# Mutations in an antibody Fv against a glycosyltransferase family 2 protein

The target was a glycosyltransferase family 2 protein from *Priestia megaterium*.

Target sequence: MPTLSVMISNFNMEKFMQAAIHSCVTQSVPFDQIIIVDDGSTYSSLKLINQWGNHSNIRCFSKTNEGKAKALKYMLHFLTSDFVLELDADDWLDPDAALLIKKHLTNLPSNVSL

Starting antibody Fv, heavy then light chain, each numbered sequentially from its first residue: VH: EVQLVQSGAEVKKPGESLKISCRGSGYSFSSSIIGWVRQMPGKGLEWMGIINSGLSEARYSPSFQGQVTISADKSINTAYLQWSSLKASDTAMYYCARRSVLLIGSRVALAYWGQGTLVTVSS VL: DIQMTQSPSSLSASVGDRVTITCRASQSSRYKVNWYQQKPGKTPKLLIYADSTLLSGVPSRFSGSGSGTDFTLTISSLQPEDFATYYCQQRGLGLHLSFGQGTKVEIK

The two are predicted to dock like this:
């Protein structure tokens, strides 16, 4: 089965973001990596994001600390999976989303995008 | 295959309570993300709100905040729409709906629909 | 929140006609527009998602296009089974969905 990471882009959506992350952490089949990209957060958003950095498969990056190009470079260095799913910070995933996506990707032609 | 089966039609009087249901099937886990859509007689589709049953989190359209309760029982893969005191203006068709797993992000759309529950409120 | 305004609210057309329905968002966003068909007495059915992608089984006479605030559903050659009400829809912040008010396509 292909490896699959999820990337959550936080753009000052702190009131929604905990639910988005929680939906990624509680998958029936886990994501290989969970990547949180901070794109202009307040102090309270950064504090919330940093708490998740204690999970072994979660990585947090901040565009506001390093600039967009440098943050992108750091993220690409840590990315090790075959595929990446983008999730908005105000969205959720179904509990079996990672399983179903991995099954779908096993059978996809190479030119199909999510 | 994903299916959403709603509870049957209801005839009620103003002031009565009501709880209608939407049960999902066709996937290995409980339905966790279900939206509700109202359609008043002869009118268009109105977004009411959505629930993630796995997180016990509901979100409401401003027009429906405080007017209805959206809830779920993930153990029986069922979402609910509930009124504490019905009004004649609640007479409508109520649909539950969900997206496909791949219709996320900028592409959120409702791929699966229940058959609807007709609620009639009259004296 | 984004308001979706459909035009026209109704139209009359003959079998074989090219039909165009427009949908305007109150503001531009990165969110895509989806189109639904609802036949009288039936449940809504998703036809097109992400502006222009047809669901499996949807006839190729249906097409979607648009960007920014202006989006279009086109039926290239109207068939008897296409007489229905069509809705556009876009997501907003917090998974608040907005529907257009609908366009009823009737037999001339």
């Amino acid at each position: 089965m292909p490896t699959l990471s999820v990337m959550i882009s936080n753009f000052n959506m702190e009131k929604f973001m905990q639910a988005a992350i929680h939906s990624c952490v509680t998958q029936s089949v886990p994501f290989d990596q969970i990547i949180i990209v901070d794109d202009g957060s307040t102090y309270s958003s950064l504090k919330l994001i940093n708490q998740w950095g204690n999970h072994s498969n979660i990585r947090c990056f901040s565009k506001t600390n390093e600039g967009k190009a440098k943050a992108l470079k750091y993220m690409l260095h840590f990315l090790t999976s075959d595929f990446v799913l983008e999730l908005d910070a105000d969205d959720w995933l179904d509990p079996d989303a990672a399983l179903l996506i991995k099954k779908h990707l096993t059978n996809l032609p190479s030119n199909v995008s999510l | 295959e994903v299916q959403l089966v709603q509870s049957g039609a209801e005839v009620k009087k103003p002031g009565e309570s009501l709880k209608i249901s939407c049960r999902g099937s066709g996937y290995s886990f409980s339905s966790s993300i279900i939206g509700w859509v109202r359609q008043m007689p002869g009118k268009g589709l109105e977004w009411m709100g959505i629930i993630n049953s796995g997180l016990s989190e509901a979100r409401y359209s401003p027009s429906f905040q405080g007017q209805v309760t959206i809830s779920a029982d993930k153990s029986i893969n069922t979402a609910y729409l509930q009124w504490s005191s019905l009004k004649a203006s609640d007479t409508a068709m109520y649909y539950c709906a969900r997206r496909s797993v791949l219709l996320i992000g900028s592409r959120v759309a409702l791929a699966y629909w229940g058959q609807g529950t007709l609620v009639t409120v009259s004296s | 929140d984004i308001q979706m305004t459909q035009s026209p609210s109704s139209l009359s057309a003959s079998v074989g006609d090219r039909v165009t329905i427009t949908c305007r968002a109150s503001q531009s966003s990165r969110y895509k527009v989806n189109w639904y068909q609802q036949k009288p007495g039936k449940t809504p059915k998703l036809l097109i998602y992400a502006d222009s992608t047809l669901l499996s089984g949807v006839p190729s006479r249906f097409s979607g296009s648009g960007s920014g605030t202006d989006f279009t559903l086109t039926i290239s050659s109207l068939q008897p089974e296409d007489f229905a009400t069509y809705y556009c829809q876009q997501r907003g912040l917090g998974l608040h969905l907005s529907f257009g008010q609908g366009t009823k396509v009737e037999i001339k």

Structures and outcomes alike were computed: every change in binding given here is a prediction, not a measurement.

## CDR-H2 beside Phe16, Asp90 and Trp92

The first step was the heavy-chain mutation Arg59 to Gly. In the starting design, Arg59 lay in CDR-H2 against the target's Phe16 and Trp92, and its side chain hydrogen-bonded to the backbone of Asp90. The mutant was predicted to bind far worse, and the baseline stayed as it was. The model gave no reliable placement for Gly59, so its contacts cannot be read. A likely reason is that glycine has no side chain with which to replace either the packing or the hydrogen bond.

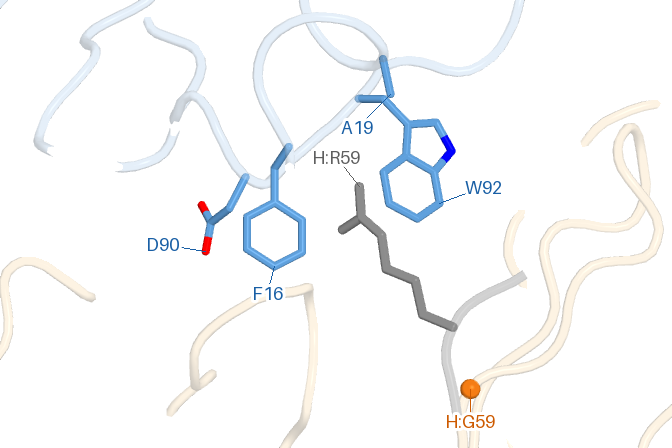
Heavy Arg59 to Gly, with the old side chain in gray, the new residue in orange and the target's Phe16, Ala19, Asp90 and Trp92 in blue. Here and below, any dashes link polar atoms that lie close in one sampled model; a bond that most other predictions lack is treated as absent in the text.

## CDR-L3 with CDR-H1 and CDR-H3

The second step joined heavy Tyr27 to Thr, in CDR-H1, with light Leu95 to Phe, in CDR-L3. Tyr27 had no lasting contact with the target, whereas Leu95 rested on the target's Asp91 and Trp92. The pair was less likely to bind, by the model, and was not carried forward. Thr27 also found no stable partner. Phe95 kept Asp91 but lost Trp92, and heavy Glu57 lost its hydrogen bond to Trp92, although light Tyr31 gained one to Asp90. The bulkier phenylalanine may have fitted poorly beside Trp92, but the two mutations were not separated.

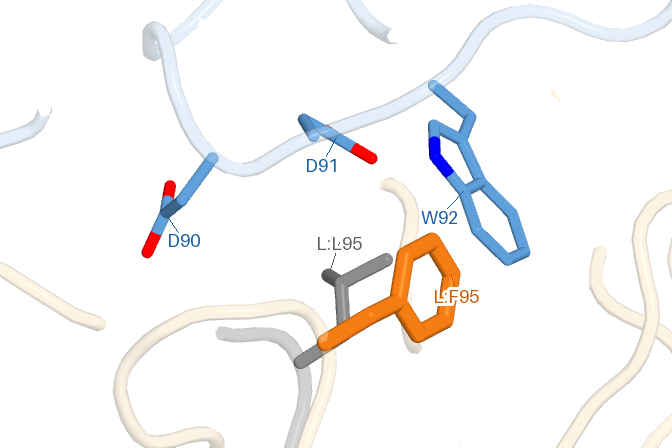
Light Leu95 to Phe, with the target's Asp90, Asp91 and Trp92.

The third step, again from the starting design, combined heavy Val101 to His in CDR-H3 with light Leu95 to Thr. Val101 sat against the target's Ala97 and Leu100, and Leu95 touched Asp91 and Trp92 as before. The pair was predicted to be tolerated, with no real change in binding, and the baseline was kept. His101 held both of its old neighbours and added packing and a hydrogen bond to Asp94. Thr95 kept only Asp91. Elsewhere, heavy Asn52 gained a hydrogen bond to the backbone of Leu93, while heavy Ile50 lost its packing on Trp92. These gains and losses may have offset one another.

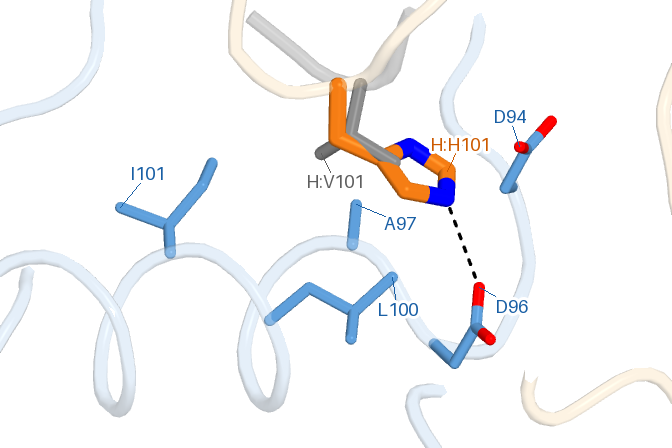
Heavy Val101 to His, with the target's Asp94, Ala97, Leu100 and Ile101... drawn beside it, together with Asp96.

## CDR-H2 from Asn52 to Arg59The fourth step changed heavy Asn52 to Asp. Asn52 packed against the target's Trp92 in the starting design. By the score, the mutant was neither superior nor inferior, and the baseline did not change. Asp52 still lay against Trp92, and light Leu93 picked up a contact with Phe16. Aspartate is almost the same size as asparagine, which probably explains why the packing survived.

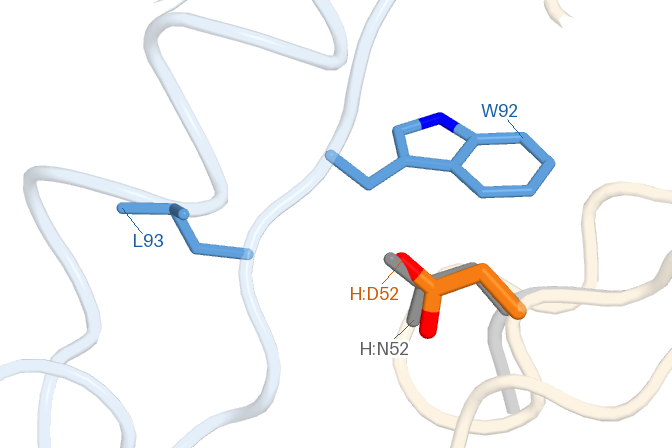
Heavy Asn52 to Asp, with the target's Trp92 and Leu93.

The fifth step replaced heavy Gly54 with His. Gly54, also in CDR-H2, had no lasting contact with the target. The mutant was predicted to bind better, and it became the new baseline. His54 formed a hydrogen bond with Thr26 and packed against both Thr26 and Pro95. The likely gain is a side chain, able both to pack and to hydrogen-bond, where there had been none.

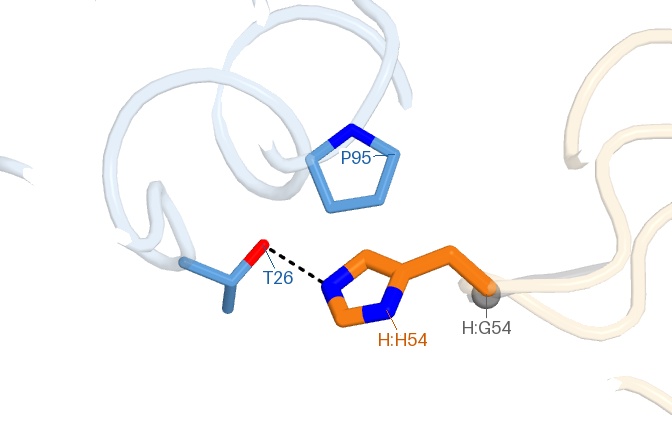
Heavy Gly54 to His, with the target's Thr26 and Pro95.

The sixth step, now built on the His54 design, was heavy Arg59 to Ser. Arg59 still packed on the target's Phe16 and Trp92 and hydrogen-bonded to the backbone of Asp90. The modelled interface deteriorated greatly, and the mutation was dropped. Ser59 made no lasting contact. His54 also lost its contacts with Thr26, and heavy Ser32 lost Pro95, while heavy Arg107 gained packing on Leu87. Serine is polar but probably too short to do the work of arginine here.

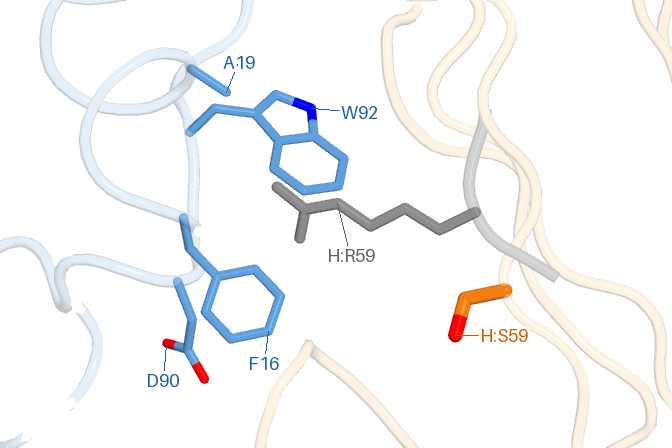
Heavy Arg59 to Ser, with the target's Phe16, Ala19, Asp90 and Trp92.

## The acidic stretch from Asp88 to Asp91

The seventh step changed light Arg30, in CDR-L1, to Lys. Arg30 formed a salt bridge with the target's Asp88. The mutation was predicted to be tolerated, leaving binding about level, and the baseline remained. Lys30 kept the salt bridge, and light Arg91 gained another with Asp91. Both side chains are long and positively charged, which is probably what counted at this position.

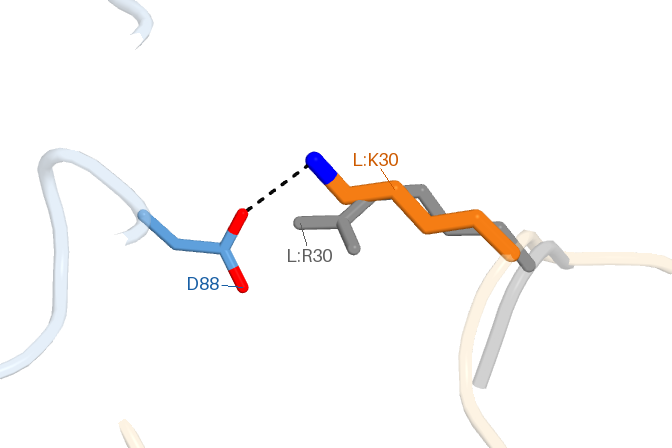
Light Arg30 to Lys, with the target's Asp88.

The eighth step paired heavy Ile50 to Leu, in CDR-H2, with heavy Val108 to Leu, in CDR-H3. Ile50 packed on the target's Trp92, and Val108 made only slight contact with Asp91. Together they were inferior by the score, and neither was kept. Leu50 still rested on Trp92, but Leu108 had no stable partner. Heavy Ile33 lost its packing on Asp94, and Glu57 its hydrogen bond to Trp92. The altered side-chain shapes may have disturbed these neighbours, but the contacts do not show which mutation was responsible.

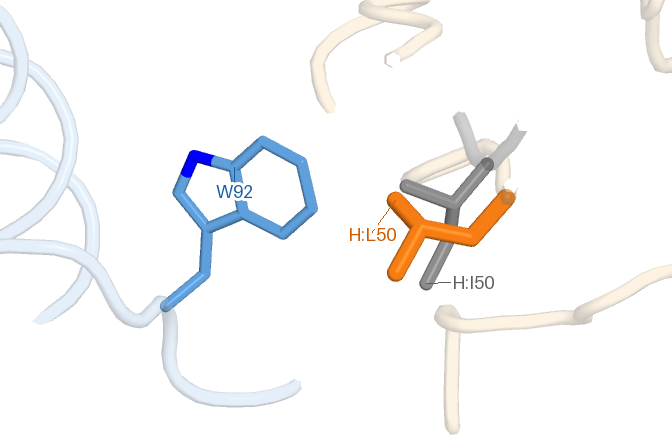
Heavy Ile50 to Leu, with the target's Trp92.

The ninth step joined heavy Arg99 to Glu, in CDR-H3, with light Arg91 to Thr, in CDR-L3. Arg99 formed a salt bridge with the target's Asp91, and its side chain hydrogen-bonded to the backbone of Trp92. Arg91 formed salt bridges with Asp88 and Asp90. The pair was predicted to be severely damaging, and the baseline stood. No trustworthy arrangement of the mutant emerged, so its contacts remain unknown. The charges offer a likely reason: glutamate would be repelled by the target's aspartates, and threonine has no charge with which to pair.

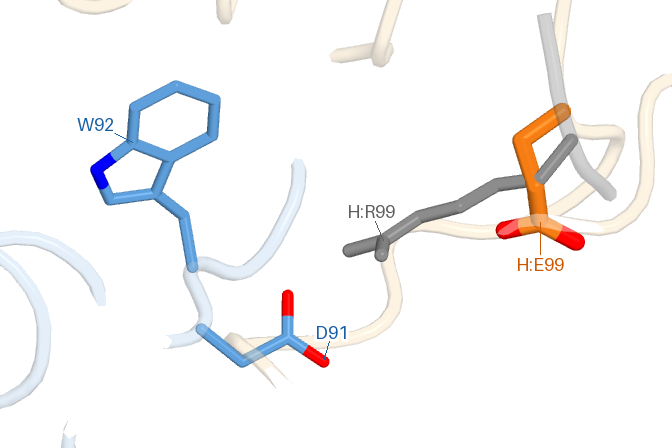
Heavy Arg99 to Glu, laid onto the earlier design's pose, with the target's Asp91 and Trp92.

The tenth step was light Tyr31 to Asn, in CDR-L1. Tyr31 only grazed the target's Met13, Asp88 and Asp90. The mutant was predicted to bind about as well as the baseline, which was retained. Asn31 had no lasting contact. Nearby, light Arg30 lost its salt bridge with Asp88, while light Arg91 gained one with Asp91. Since Tyr31 had contributed so little contact, there was probably little to lose.

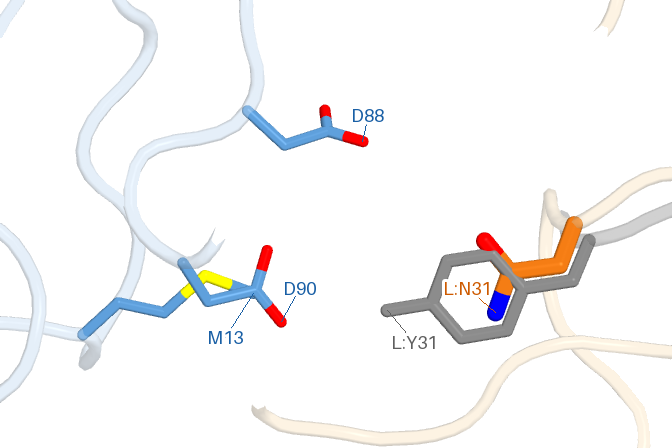
Light Tyr31 to Asn, with the target's Met13, Asp88 and Asp90.

## CDR-H2 at position 59

The eleventh step changed heavy Arg59 to Ile. In the baseline, Arg59 combined packing on the target's Phe16 and Trp92 with a side-chain hydrogen bond to the backbone of Asp90. The mutant was predicted to bind worse, and Arg59 was kept. Ile59 still packed on Trp92 but lost both Phe16 and the hydrogen bond. His54 also lost its packing on Thr26, and heavy Leu55 lost Ala19. Isoleucine is greasy enough to pack but cannot form a side-chain hydrogen bond, which fits the loss.

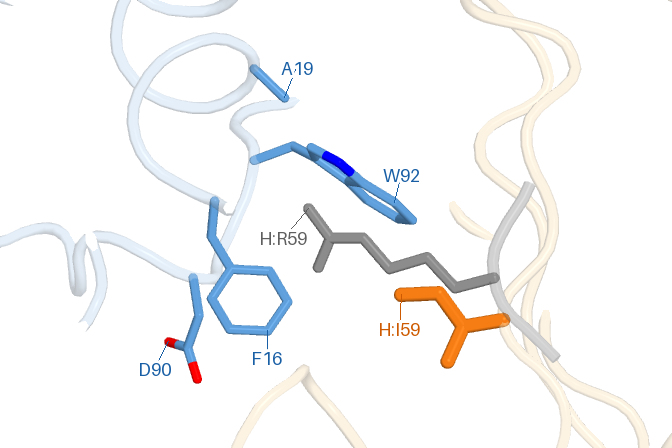
Heavy Arg59 to Ile, with the target's Phe16, Ala19, Asp90 and Trp92.

The twelfth step put Lys at the same position. The arginine it replaced had the contacts just described, with Phe16, Trp92 and the backbone of Asp90. The lysine mutant, too, was less likely to bind, by the model, and was set aside. Yet Lys59 reproduced all of those contacts. The differences lay elsewhere: His54 lost its packing on Thr26, and heavy Ile104 lost Leu85, while heavy Arg107 gained Leu87. The contacts at position 59 therefore do not explain the result, though arginine's broader charged group may suit the site better than lysine's.

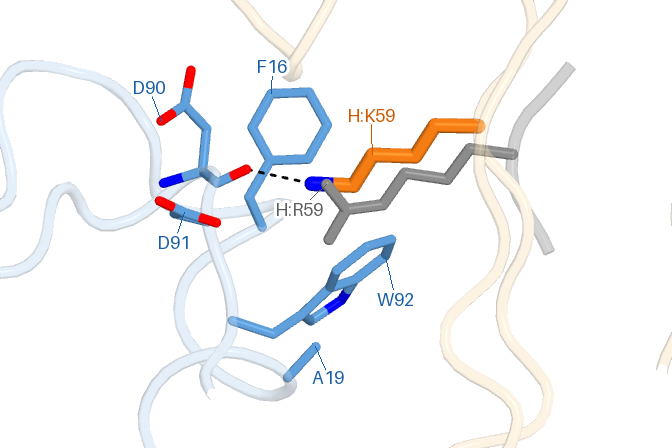
Heavy Arg59 to Lys, with the target's Phe16, Ala19, Asp90, Asp91 and Trp92.

## CDR-H1 with CDR-H3 and CDR-L3

The thirteenth step combined heavy Ser32 to His, in CDR-H1, with heavy Ser106 to Arg, in CDR-H3. Ser32 packed on the target's Pro95, and Ser106 made only slight contact with Asp88. The score put the pair level with the baseline, which was left unchanged. His32 kept Pro95 and gained a hydrogen bond from its backbone to Asp94. Arg106 merely grazed Glu86 and Asp88. Light Arg91 gained a salt bridge with Asp91, but heavy Arg98 lost its own with Asp94, and heavy Leu102 lost Ile101. Gains and losses of polar contacts may have roughly cancelled.

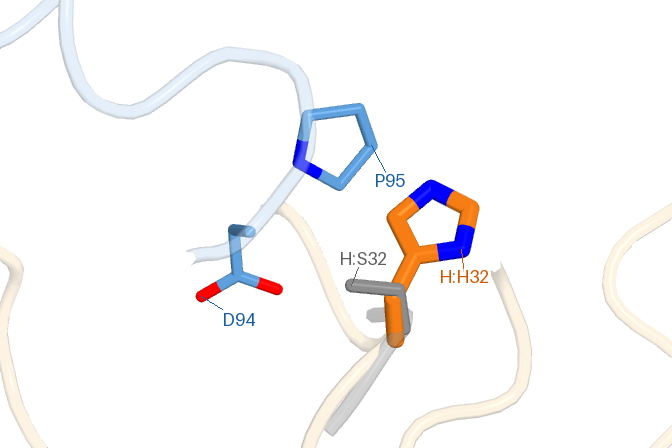
Heavy Ser32 to His, with the target's Asp94 and Pro95.

The fourteenth step paired heavy Asn52 to Gln with light Arg91 to Trp. Asn52 packed on the target's Trp92, while Arg91 held salt bridges with Asp88 and Asp90. The pair was predicted to bind far worse, and the baseline was kept. Gln52 retained Trp92 and added a hydrogen bond to the backbone of Leu93, but Trp91 had no stable contact. Heavy Arg107 formed new salt bridges with Asp88 and Asp90. Losing a positive charge from CDR-L3 is a plausible cause, since tryptophan cannot form a salt bridge, but the mutations were not tested apart.

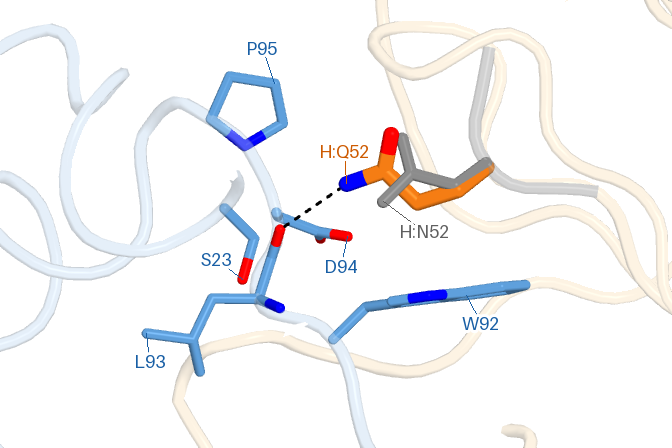
Heavy Asn52 to Gln, with the target's Ser23, Trp92, Leu93, Asp94 and Pro95.

The fifteenth step joined heavy Phe29 to Ser, in CDR-H1, with light Leu93 to Ile, in CDR-L3. Phe29 made only slight contact with the target's Asp96, and Leu93 little more with Met13 and Asp90. The modelled interface improved, and the pair was adopted as the baseline. Ser29 packed against Pro95 and Asp96, and Ile93 against Met13 and Phe16. Heavy Tyr27 also gained packing on Leu100, and heavy Ser28 a hydrogen bond to Asp96. A smaller residue at position 29 may have let CDR-H1 sit closer, but the gain cannot be divided between the two mutations.

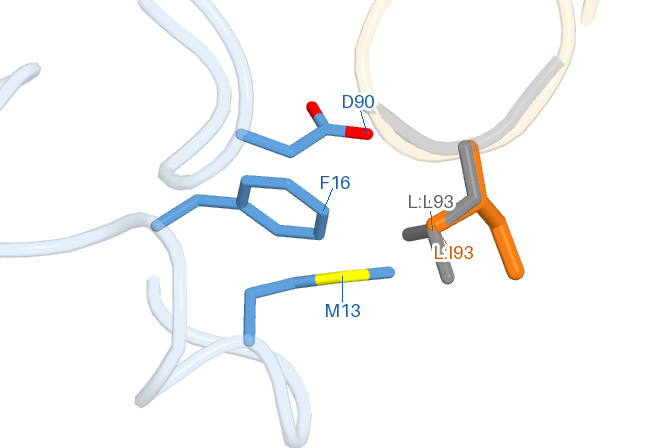
Light Leu93 to Ile, with the target's Met13, Phe16 and Asp90.

The best design overall was this last baseline, which carried heavy Gly54 to His, heavy Phe29 to Ser and light Leu93 to Ile. It was predicted to bind better than the starting design, and its modelled interface was held with moderate confidence.

Final antibody Fv, heavy then light chain: VH: EVQLVQSGAEVKKPGESLKISCRGSGYSSSSSIIGWVRQMPGKGLEWMGIINSHLSEARYSPSFQGQVTISADKSINTAYLQWSSLKASDTAMYYCARRSVLLIGSRVALAYWGQGTLVTVSS VL: DIQMTQSPSSLSASVGDRVTITCRASQSSRYKVNWYQQKPGKTPKLLIYADSTLLSGVPSRFSGSGSGTDFTLTISSLQPEDFATYYCQQRGIGLHLSFGQGTKVEIK

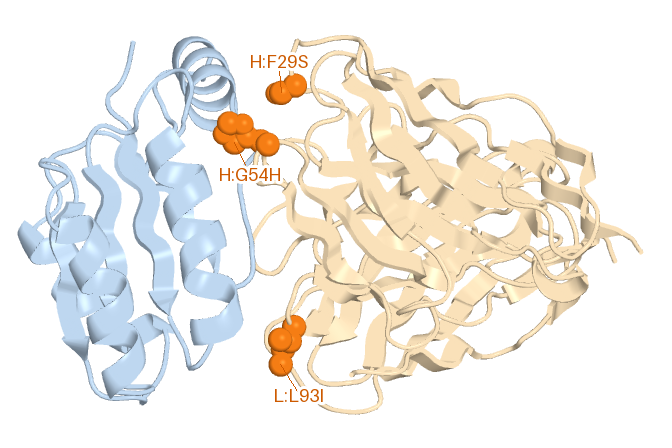
The whole final complex, with the target in pale blue, the binder in pale orange and the side chains that differ from the start as orange spheres.

## What this target wants from a binder

The predictions favored an interface centred on the target's Trp92 and the aspartates around it. The clearest lesson came from heavy position 59, where every mutation was tested alone. Arginine was preferred there: glycine and serine were far worse, and isoleucine and lysine were worse. Neither packing nor positive charge by itself was enough, and even lysine's matching contacts did not rescue it.

Close to the acidic stretch, the predictions favored positive side chains. Light position 30 accepted lysine in place of arginine. Keeping arginine at heavy 99 and light 91 was the safer choice, because both steps that removed light Arg91 were far worse, although each also carried another mutation. Not every salt bridge seemed essential, since those of light Arg30 and heavy Arg98 were each lost in a step that left predicted binding about level.

Against Trp92, aliphatic residues at heavy 50 and light 95 served well. Leucine at heavy 50 and phenylalanine at light 95 appeared in poorer pairs, while threonine at light 95 appeared in a tolerated one, so these preferences remain tentative. Heavy position 52 tolerated aspartate.

At the edges, the predictions favored filling gaps. Histidine at heavy 54, reaching Thr26 and Pro95, was advantageous on its own. Serine at heavy 29 and isoleucine at light 93 were advantageous as a pair, near Pro95 and Asp96 and near Met13 and Phe16 respectively. What to avoid, on this evidence, is shortening or substituting heavy Arg59, placing negative charge against the aspartates, and giving up the positive charge at light 91.